# A minibinder for an AsnC/Lrp ligand-binding domain protein

Target sequence: MTAPVRADVHVRLAPGITTCDYGRRLRGMPGVVGALVVVGDFDLTVRVACDDLRGTMARLRQAGARDLAAELIVRTLLG

Starting binder sequence: DKIRQRISDPESLKDFIKQIEKGPGDEVEVTVDGKTFTIDMPKEMKKQLKELFKEEGDKLKILIEN

This is the structural model for those sequences.
């Protein structure tokens, strides 16, 4: 069983969209496994585990993101 | 899990992508900042990373972790 693609996606919300509204839109969204409101250049960090990262990022944009920055998580095979 | 390496700049990411394209298998040996890692990189993930780098460039980063 191949593990899904894992990433942390940092989100800057479009003007007028609150973190509360955006969080509500993330509920039930395929591939989203968590979200954290943050302080800084981004408004949230959304953790995803999905088969299609580009598609998941497109959905994150459509939900109200002005900008996204993704950190793809790659695992070593040697401990 | 521990973060072993972060790849944050576009030139390093470009080099990383070139390295993962060389092997035909799901396990790839890569060198980043003089350190060598054997990583799990299935064909589908290689494809998605390459396509995403093309679209996102400087907004894509890689975290190598245990």
């Amino acid at each position: 069983m191949t593990a899904p693609v894992r990433a942390d996606v940092h989100v800057r919300l479009a003007p007028g969209i609150t973190t509360c509204d955006y969080g509500r839109r993330l509920r039930g969204m395929p591939g989203v496994v968590g979200a954290l409101v943050v302080v800084g250049d981004f408004d949230l960090t959304v953790r995803v585990a999905c088969d299609d990262l580009r598609g998941t990022m497109a959905r994150l944009r459509q939900a109200g993101a002005r900008d996204l920055a993704a950190e793809l998580i790659v695992r070593t095979l040697l401990g | 899990d521990k973060i072993r390496q972060r790849i944050s700049d576009p030139e390093s990411l470009k080099d990383f992508i070139k390295q993962i394209e060389k092997g035909p298998g799901d396990e790839v040996e890569v060198t980043v900042d003089g350190k060598t890692f054997t990583i799990d990189m299935p064909k589908e993930m290689k494809k998605q990373l390459k396509e995403l780098f093309k679209e996102e460039g400087d907004k894509l980063k890689i975290l190598i972790e245990n």

The target is a transcription regulator AsnC/Lrp ligand binding domain-containing protein from Streptosporangiaceae, or possibly one domain of it. Strands 3 and 4 of the 66-residue binder form backbone hydrogen bonds along target residues Ala70 to Leu77, while binder helix 2 lies against the target helix bearing Leu53, Arg54 and Met57.

Every structure and binding outcome here comes from computation, not measurement. Each variant is built on and compared with the template, the best design so far.

## Helix 2 and the strands

What do p.Gln48Leu and p.Leu52Asp, both in helix 2, do together?

Predicted affinity decreases sharply. Binder position 48 trades hydrogen bonds to the backbone of target Asp51 and Leu53 for nonpolar contacts. Binder Leu52 rests against target Leu53, Arg54 and Met57, whereas aspartate offers only a backbone hydrogen bond to Arg54. A charge on this largely nonpolar patch is probably costly, but either mutation could be responsible.

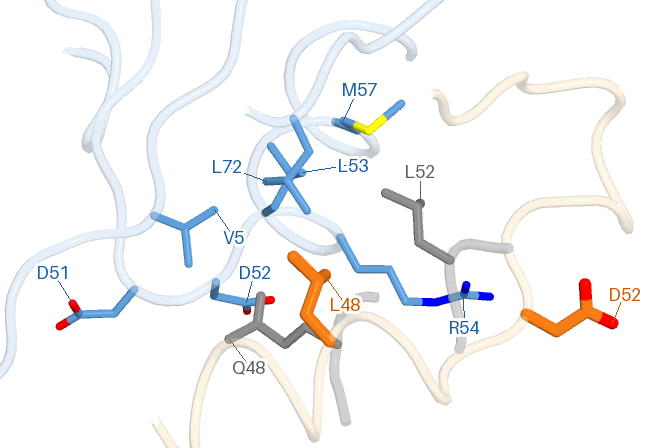
Mutations p.Gln48Leu and p.Leu52Asp, with old side chains gray, new ones orange, and target residues including Leu53, Arg54 and Met57 blue. Throughout, dashed lines are the polar contacts of just the one model drawn; some don't hold up in repeat predictions, and the text doesn't count them.

How does p.Asp40Ser in strand 3 fare alongside p.Gln48Asp?

This variant is a poorer predicted binder. Binder position 40 loses its backbone pairing with target Arg75 and its packing against target Leu77. Binder Asp48, shorter than glutamine and lacking its hydrogen-bond donor, makes no lasting contact. Both losses may matter.

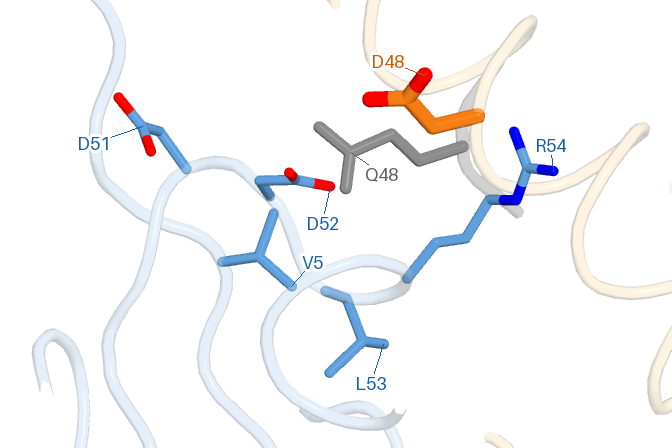
Mutation p.Gln48Asp near target Asp51, Asp52 and Leu53.

What follows from p.Arg4Tyr in strand 1 with p.Glu65His in strand 4?

Predicted affinity decreases. Binder Tyr4 settles against target Thr76, which arginine only grazes. Binder His65 keeps the backbone pairing but loses glutamate's salt bridge to target Arg75, which may outweigh the new packing.

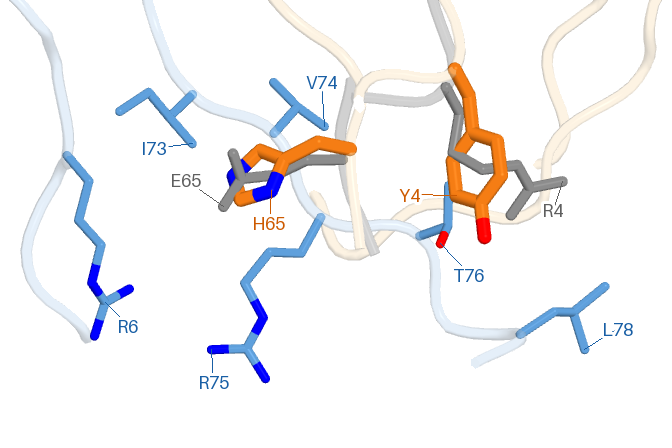
Mutations p.Glu65His and p.Arg4Tyr with target Ile73, Arg75 and Thr76.

Suppose helix 2 receives p.Leu49Arg and p.Leu52Gln: what happens?

The result is a far poorer predicted binder. In the template, these leucines cover target Leu72 and the target helix, respectively. The variant cannot be placed reliably, so its contacts are unknown, but polar side chains plausibly suit this surface badly. The starting design remains the template.

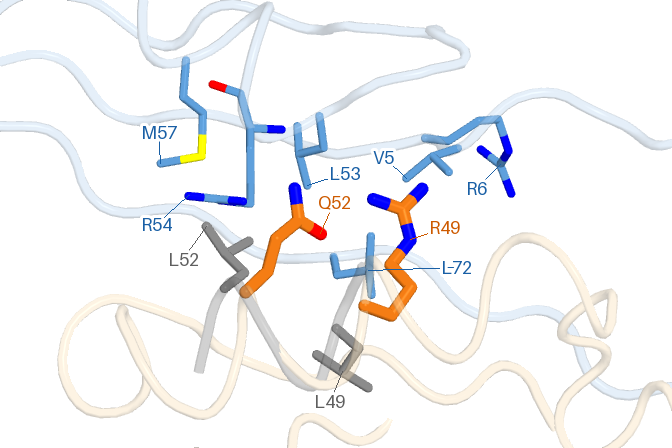
Mutations p.Leu49Arg and p.Leu52Gln, laid onto the template's pose, near target Leu53, Met57 and Leu72.

## Helix 1, behind the interface

What is the effect of p.Ile20Val in helix 1?

Predicted affinity increases, and this variant becomes the template. Neither isoleucine nor the smaller valine is in sustained contact with the target. Elsewhere, binder Met45 gains packing against target Leu72, and binder Lys59 exchanges a hydrogen bond with target Ala70 for one to the backbone of target Leu68. The fold may adjust subtly, but no direct contact explains the gain.

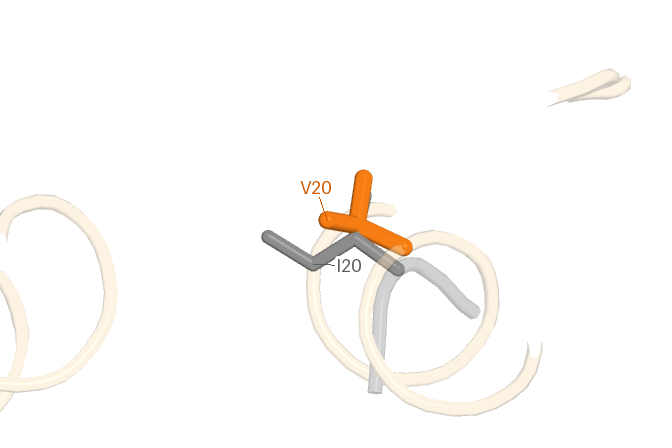
Mutation p.Ile20Val, with no target residue close enough to draw.

## Along the paired strands

How does the design respond to p.Phe37Tyr and p.Ile39Val in strand 3?

Predicted affinity is about the same, so the template stays. Binder position 37 still meets target Thr76, and position 39 still meets target Val74 and Thr76. These conservative replacements apparently preserve the fit.

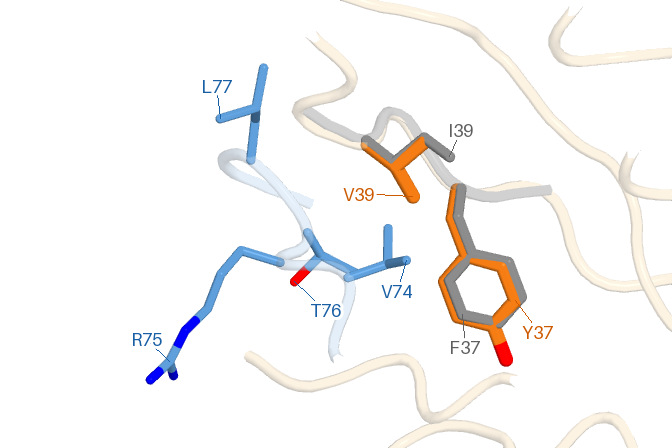
Mutations p.Ile39Val and p.Phe37Tyr beside target Val74 and Thr76.

What about p.Asp1Asn at the amino terminus with p.Leu63Lys in strand 4?

The pair makes a better predicted binder and is carried forward. Binder residue 1 only brushes target Arg75 in either form. Binder Lys63 keeps leucine's backbone bonds to target Leu72 and Val74, adding a salt bridge to target Asp8 and packing against target Glu71 and Ile73. Its long, positively tipped side chain is the likelier contributor, despite the nearby like charge of target Arg47, though it is not tested alone.

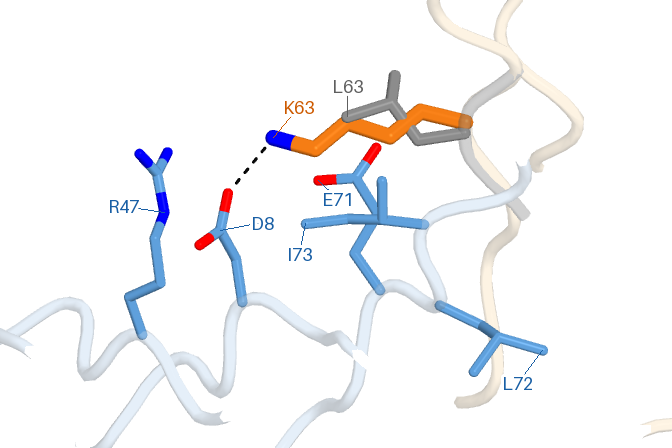
Mutation p.Leu63Lys among target Asp8, Arg47, Glu71 and Ile73.

Where does p.Thr38Leu in strand 3 leave the design?

Predicted affinity hardly moves, and threonine stays. Both side chains lie against target Leu77, with backbone pairing intact. Leucine also reaches target Leu78, but this extra contact near the chain's end brings no evident benefit.

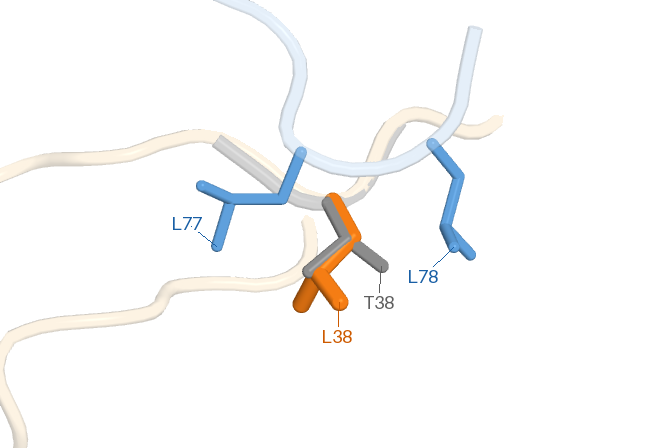
Mutation p.Thr38Leu beside target Leu77 and Leu78.

And p.Asp40Glu, on the same strand?

It gives a comparable predicted binder and is not adopted. The longer acid retains the backbone bond to target Arg75 and the packing against target Leu77, suggesting that either length fits.

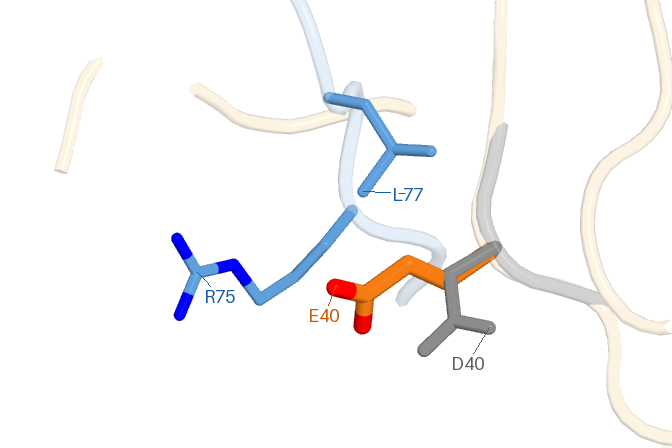
Mutation p.Asp40Glu with target Arg75 and Leu77.

## Strand 4 and the neighboring helix

What does p.Leu60Ile do at the start of strand 4?

Predicted affinity holds steady, leaving the template as it is. Leucine sits against target Ala70, while isoleucine, branched closer to the backbone, only skims target Ala70 and Leu72. Close packing here seems dispensable, although other contacts also shift.

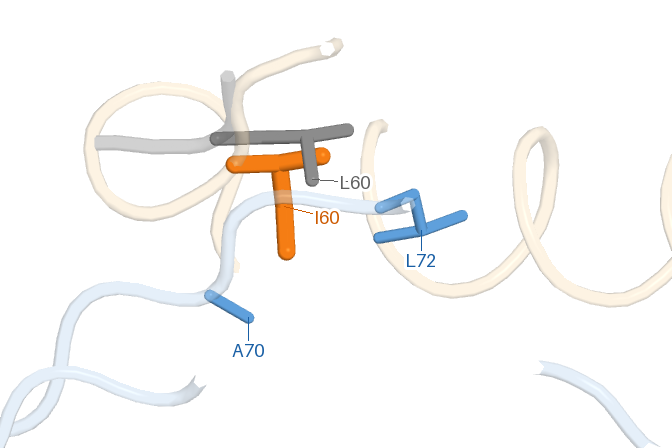
Mutation p.Leu60Ile near target Ala70 and Leu72.

How do p.Met45Phe in helix 2 and p.Lys61Tyr in strand 4 perform?

Together they make a poorer predicted binder, which is set aside. Binder Phe45 adds target Ile73 to methionine's contacts with target Leu72 and Val74. Binder Tyr61 keeps lysine's backbone bonds and its packing against target Glu71. These contacts do not explain the decline, though removing a positive charge beside that glutamate could contribute.

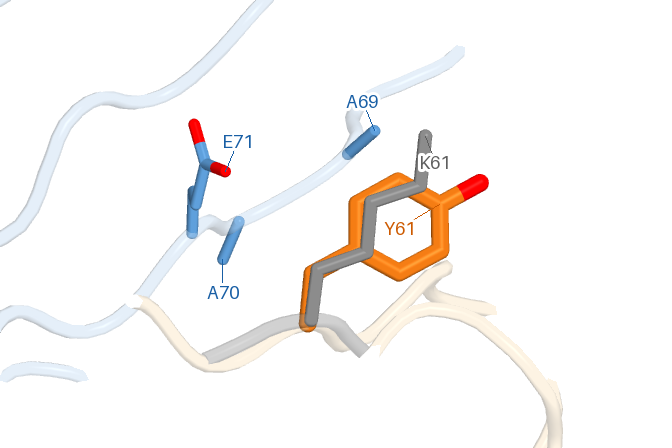
Mutation p.Lys61Tyr beside target Ala69, Ala70 and Glu71.

What comes of combining p.Glu56Met in helix 2 with p.Ile62Val in strand 4?

Predicted affinity increases, and both mutations enter the template. Binder Glu56 has only glancing contacts at this stage, whereas methionine nestles against target Met57, Ala69 and Ala70. Binder Val62 keeps isoleucine's contact with target Val74 but loses target Leu72. A flexible, nonpolar side chain at 56 plausibly suits this patch, although the two effects cannot be separated.

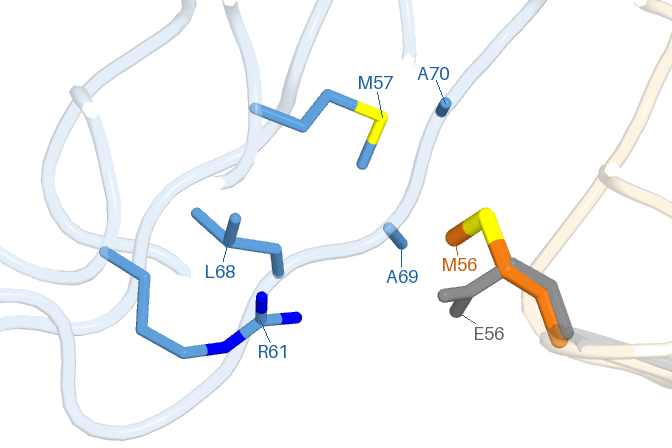
Mutation p.Glu56Met among target Met57, Arg61, Ala69 and Ala70.

What if p.Lys61Tyr is paired with p.Glu51Tyr in helix 2?

Predicted affinity decreases, so neither is kept. Binder Tyr51 packs against and hydrogen-bonds to target Arg54, which glutamate scarcely reaches, but binder Leu52 loses its contact with that arginine. Binder Tyr61 preserves lysine's contacts, while binder Lys63 loses target Glu71. Two declines now involve tyrosine at 61, which casts suspicion on it without isolating it.

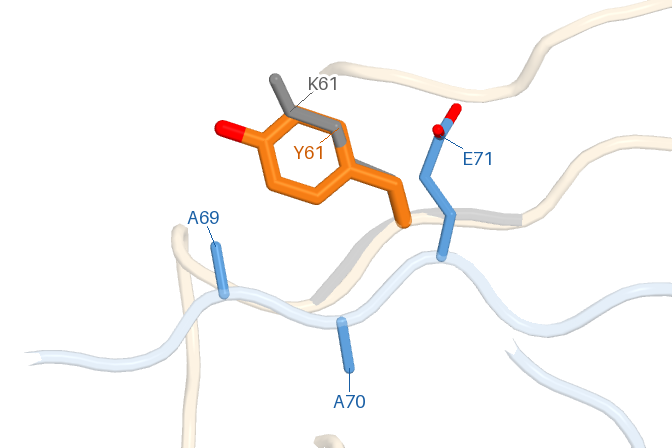
Mutation p.Lys61Tyr with target Ala69 through Glu71.

## The loops flanking strand 4

What results from p.Lys59Glu and p.Leu60Tyr, where a loop enters strand 4?

This is a much poorer predicted binder, and the template stands. Binder Lys59 forms a salt bridge with target Asp67, touches target Ala69 and pairs with the backbone of target Ala70. Glutamate loses all of these, plausibly through charge repulsion. The bulky binder Tyr60 adds contact with target Leu72 but may also disturb the fit, as binder Gln48 loses its hydrogen bonds.

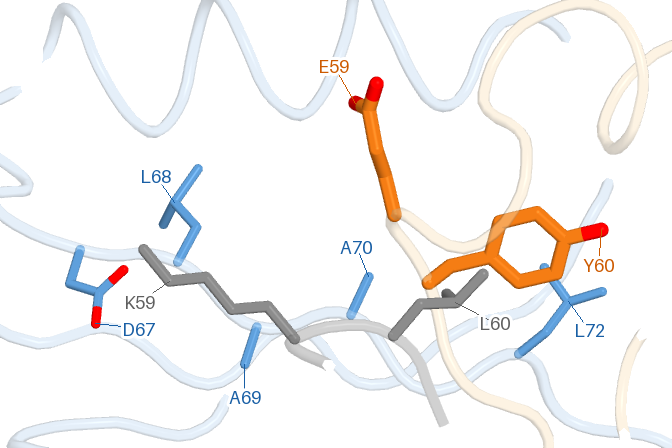
Mutations p.Leu60Tyr and p.Lys59Glu near target Asp67, Ala70 and Leu72.

How does p.Lys59Arg with p.Thr38Leu compare?

Predicted affinity is essentially unchanged, and neither is retained. Binder Arg59 preserves lysine's contacts, including the salt bridge, and adds a hydrogen bond to the backbone of target Leu68. Binder Leu38 again reaches target Leu78. Either positive side chain appears to serve at 59.

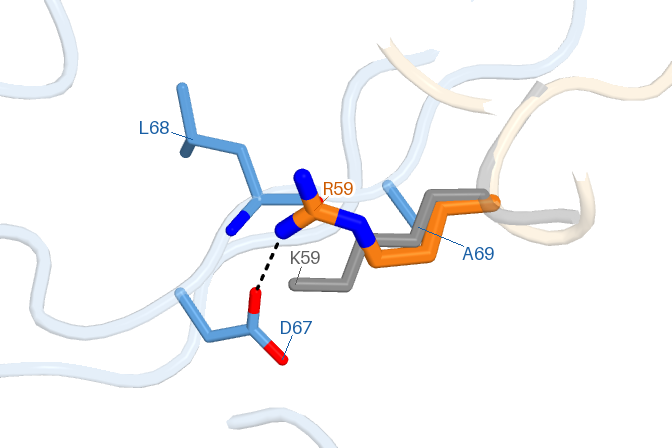
Mutation p.Lys59Arg beside target Asp67, Leu68 and Ala69.

What happens with p.Lys63His in strand 4 and p.Asn66His at the carboxyl terminus?

Predicted affinity decreases greatly. Binder His63 keeps the backbone pairing but loses the salt bridge to target Asp8 and the packing against target Glu71 and Ile73. Binder His66 retains a hydrogen bond to target Thr76 and adds packing there, so the shorter, mostly neutral side chain at 63 is the likelier cause.

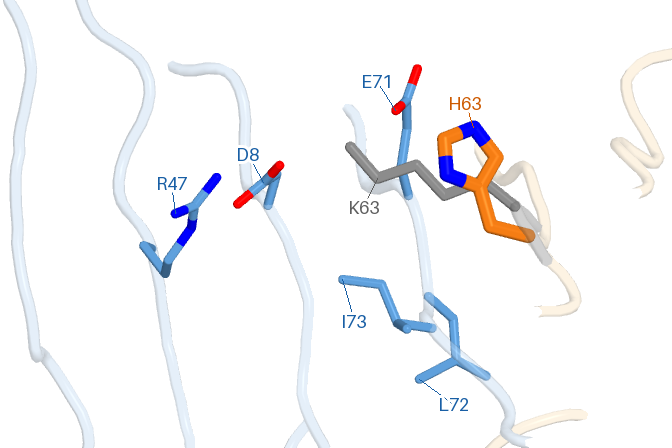
Mutation p.Lys63His among target Asp8, Arg47, Glu71 and Ile73.

## The whole interface

The best design carries p.Asp1Asn, p.Ile20Val, p.Glu56Met, p.Ile62Val and p.Leu63Lys. It is a far better predicted binder than the starting design, with a confidently modelled interface.

Final binder sequence: NKIRQRISDPESLKDFIKQVEKGPGDEVEVTVDGKTFTIDMPKEMKKQLKELFKEMGDKLKVKIEN

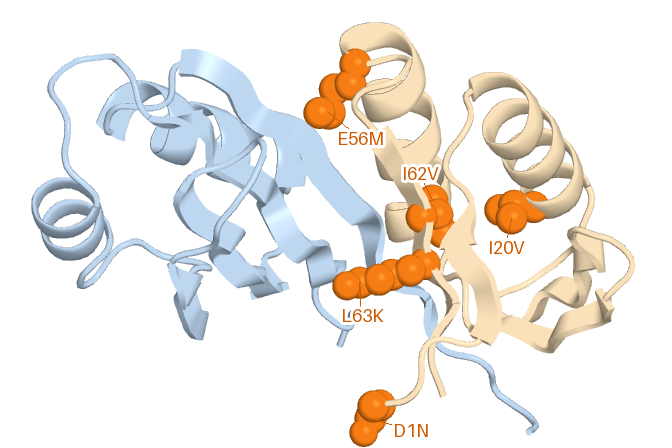
The final complex, with the target pale blue, the binder pale orange, and side chains that differ from the start as orange spheres.

The predictions favor a binder that pairs its backbone with target Ala70 to Leu77, using binder positions 38, 40, 59, 61, 63 and 65. Along that seam they favor long, positive side chains: lysine or arginine at 59 for target Asp67, lysine at 63 for target Asp8, and possibly lysine at 61 beside target Glu71. Glutamate appears preferable to histidine at 65.

On binder helix 2, they favor nonpolar Leu49, Leu52 and Met56, with Gln48 hydrogen-bonding to the target backbone. Away from the interface, binder Val20 helps for reasons that remain unclear.

Most of these preferences are inferred from paired mutations. With that caution, the predictions argue against polar replacements for binder Leu49 and Leu52, an acid at 48 or 59, tyrosine at 61 and histidine at 63. Conservative changes on strand 3 are tolerated but bring no clear gain in predicted affinity.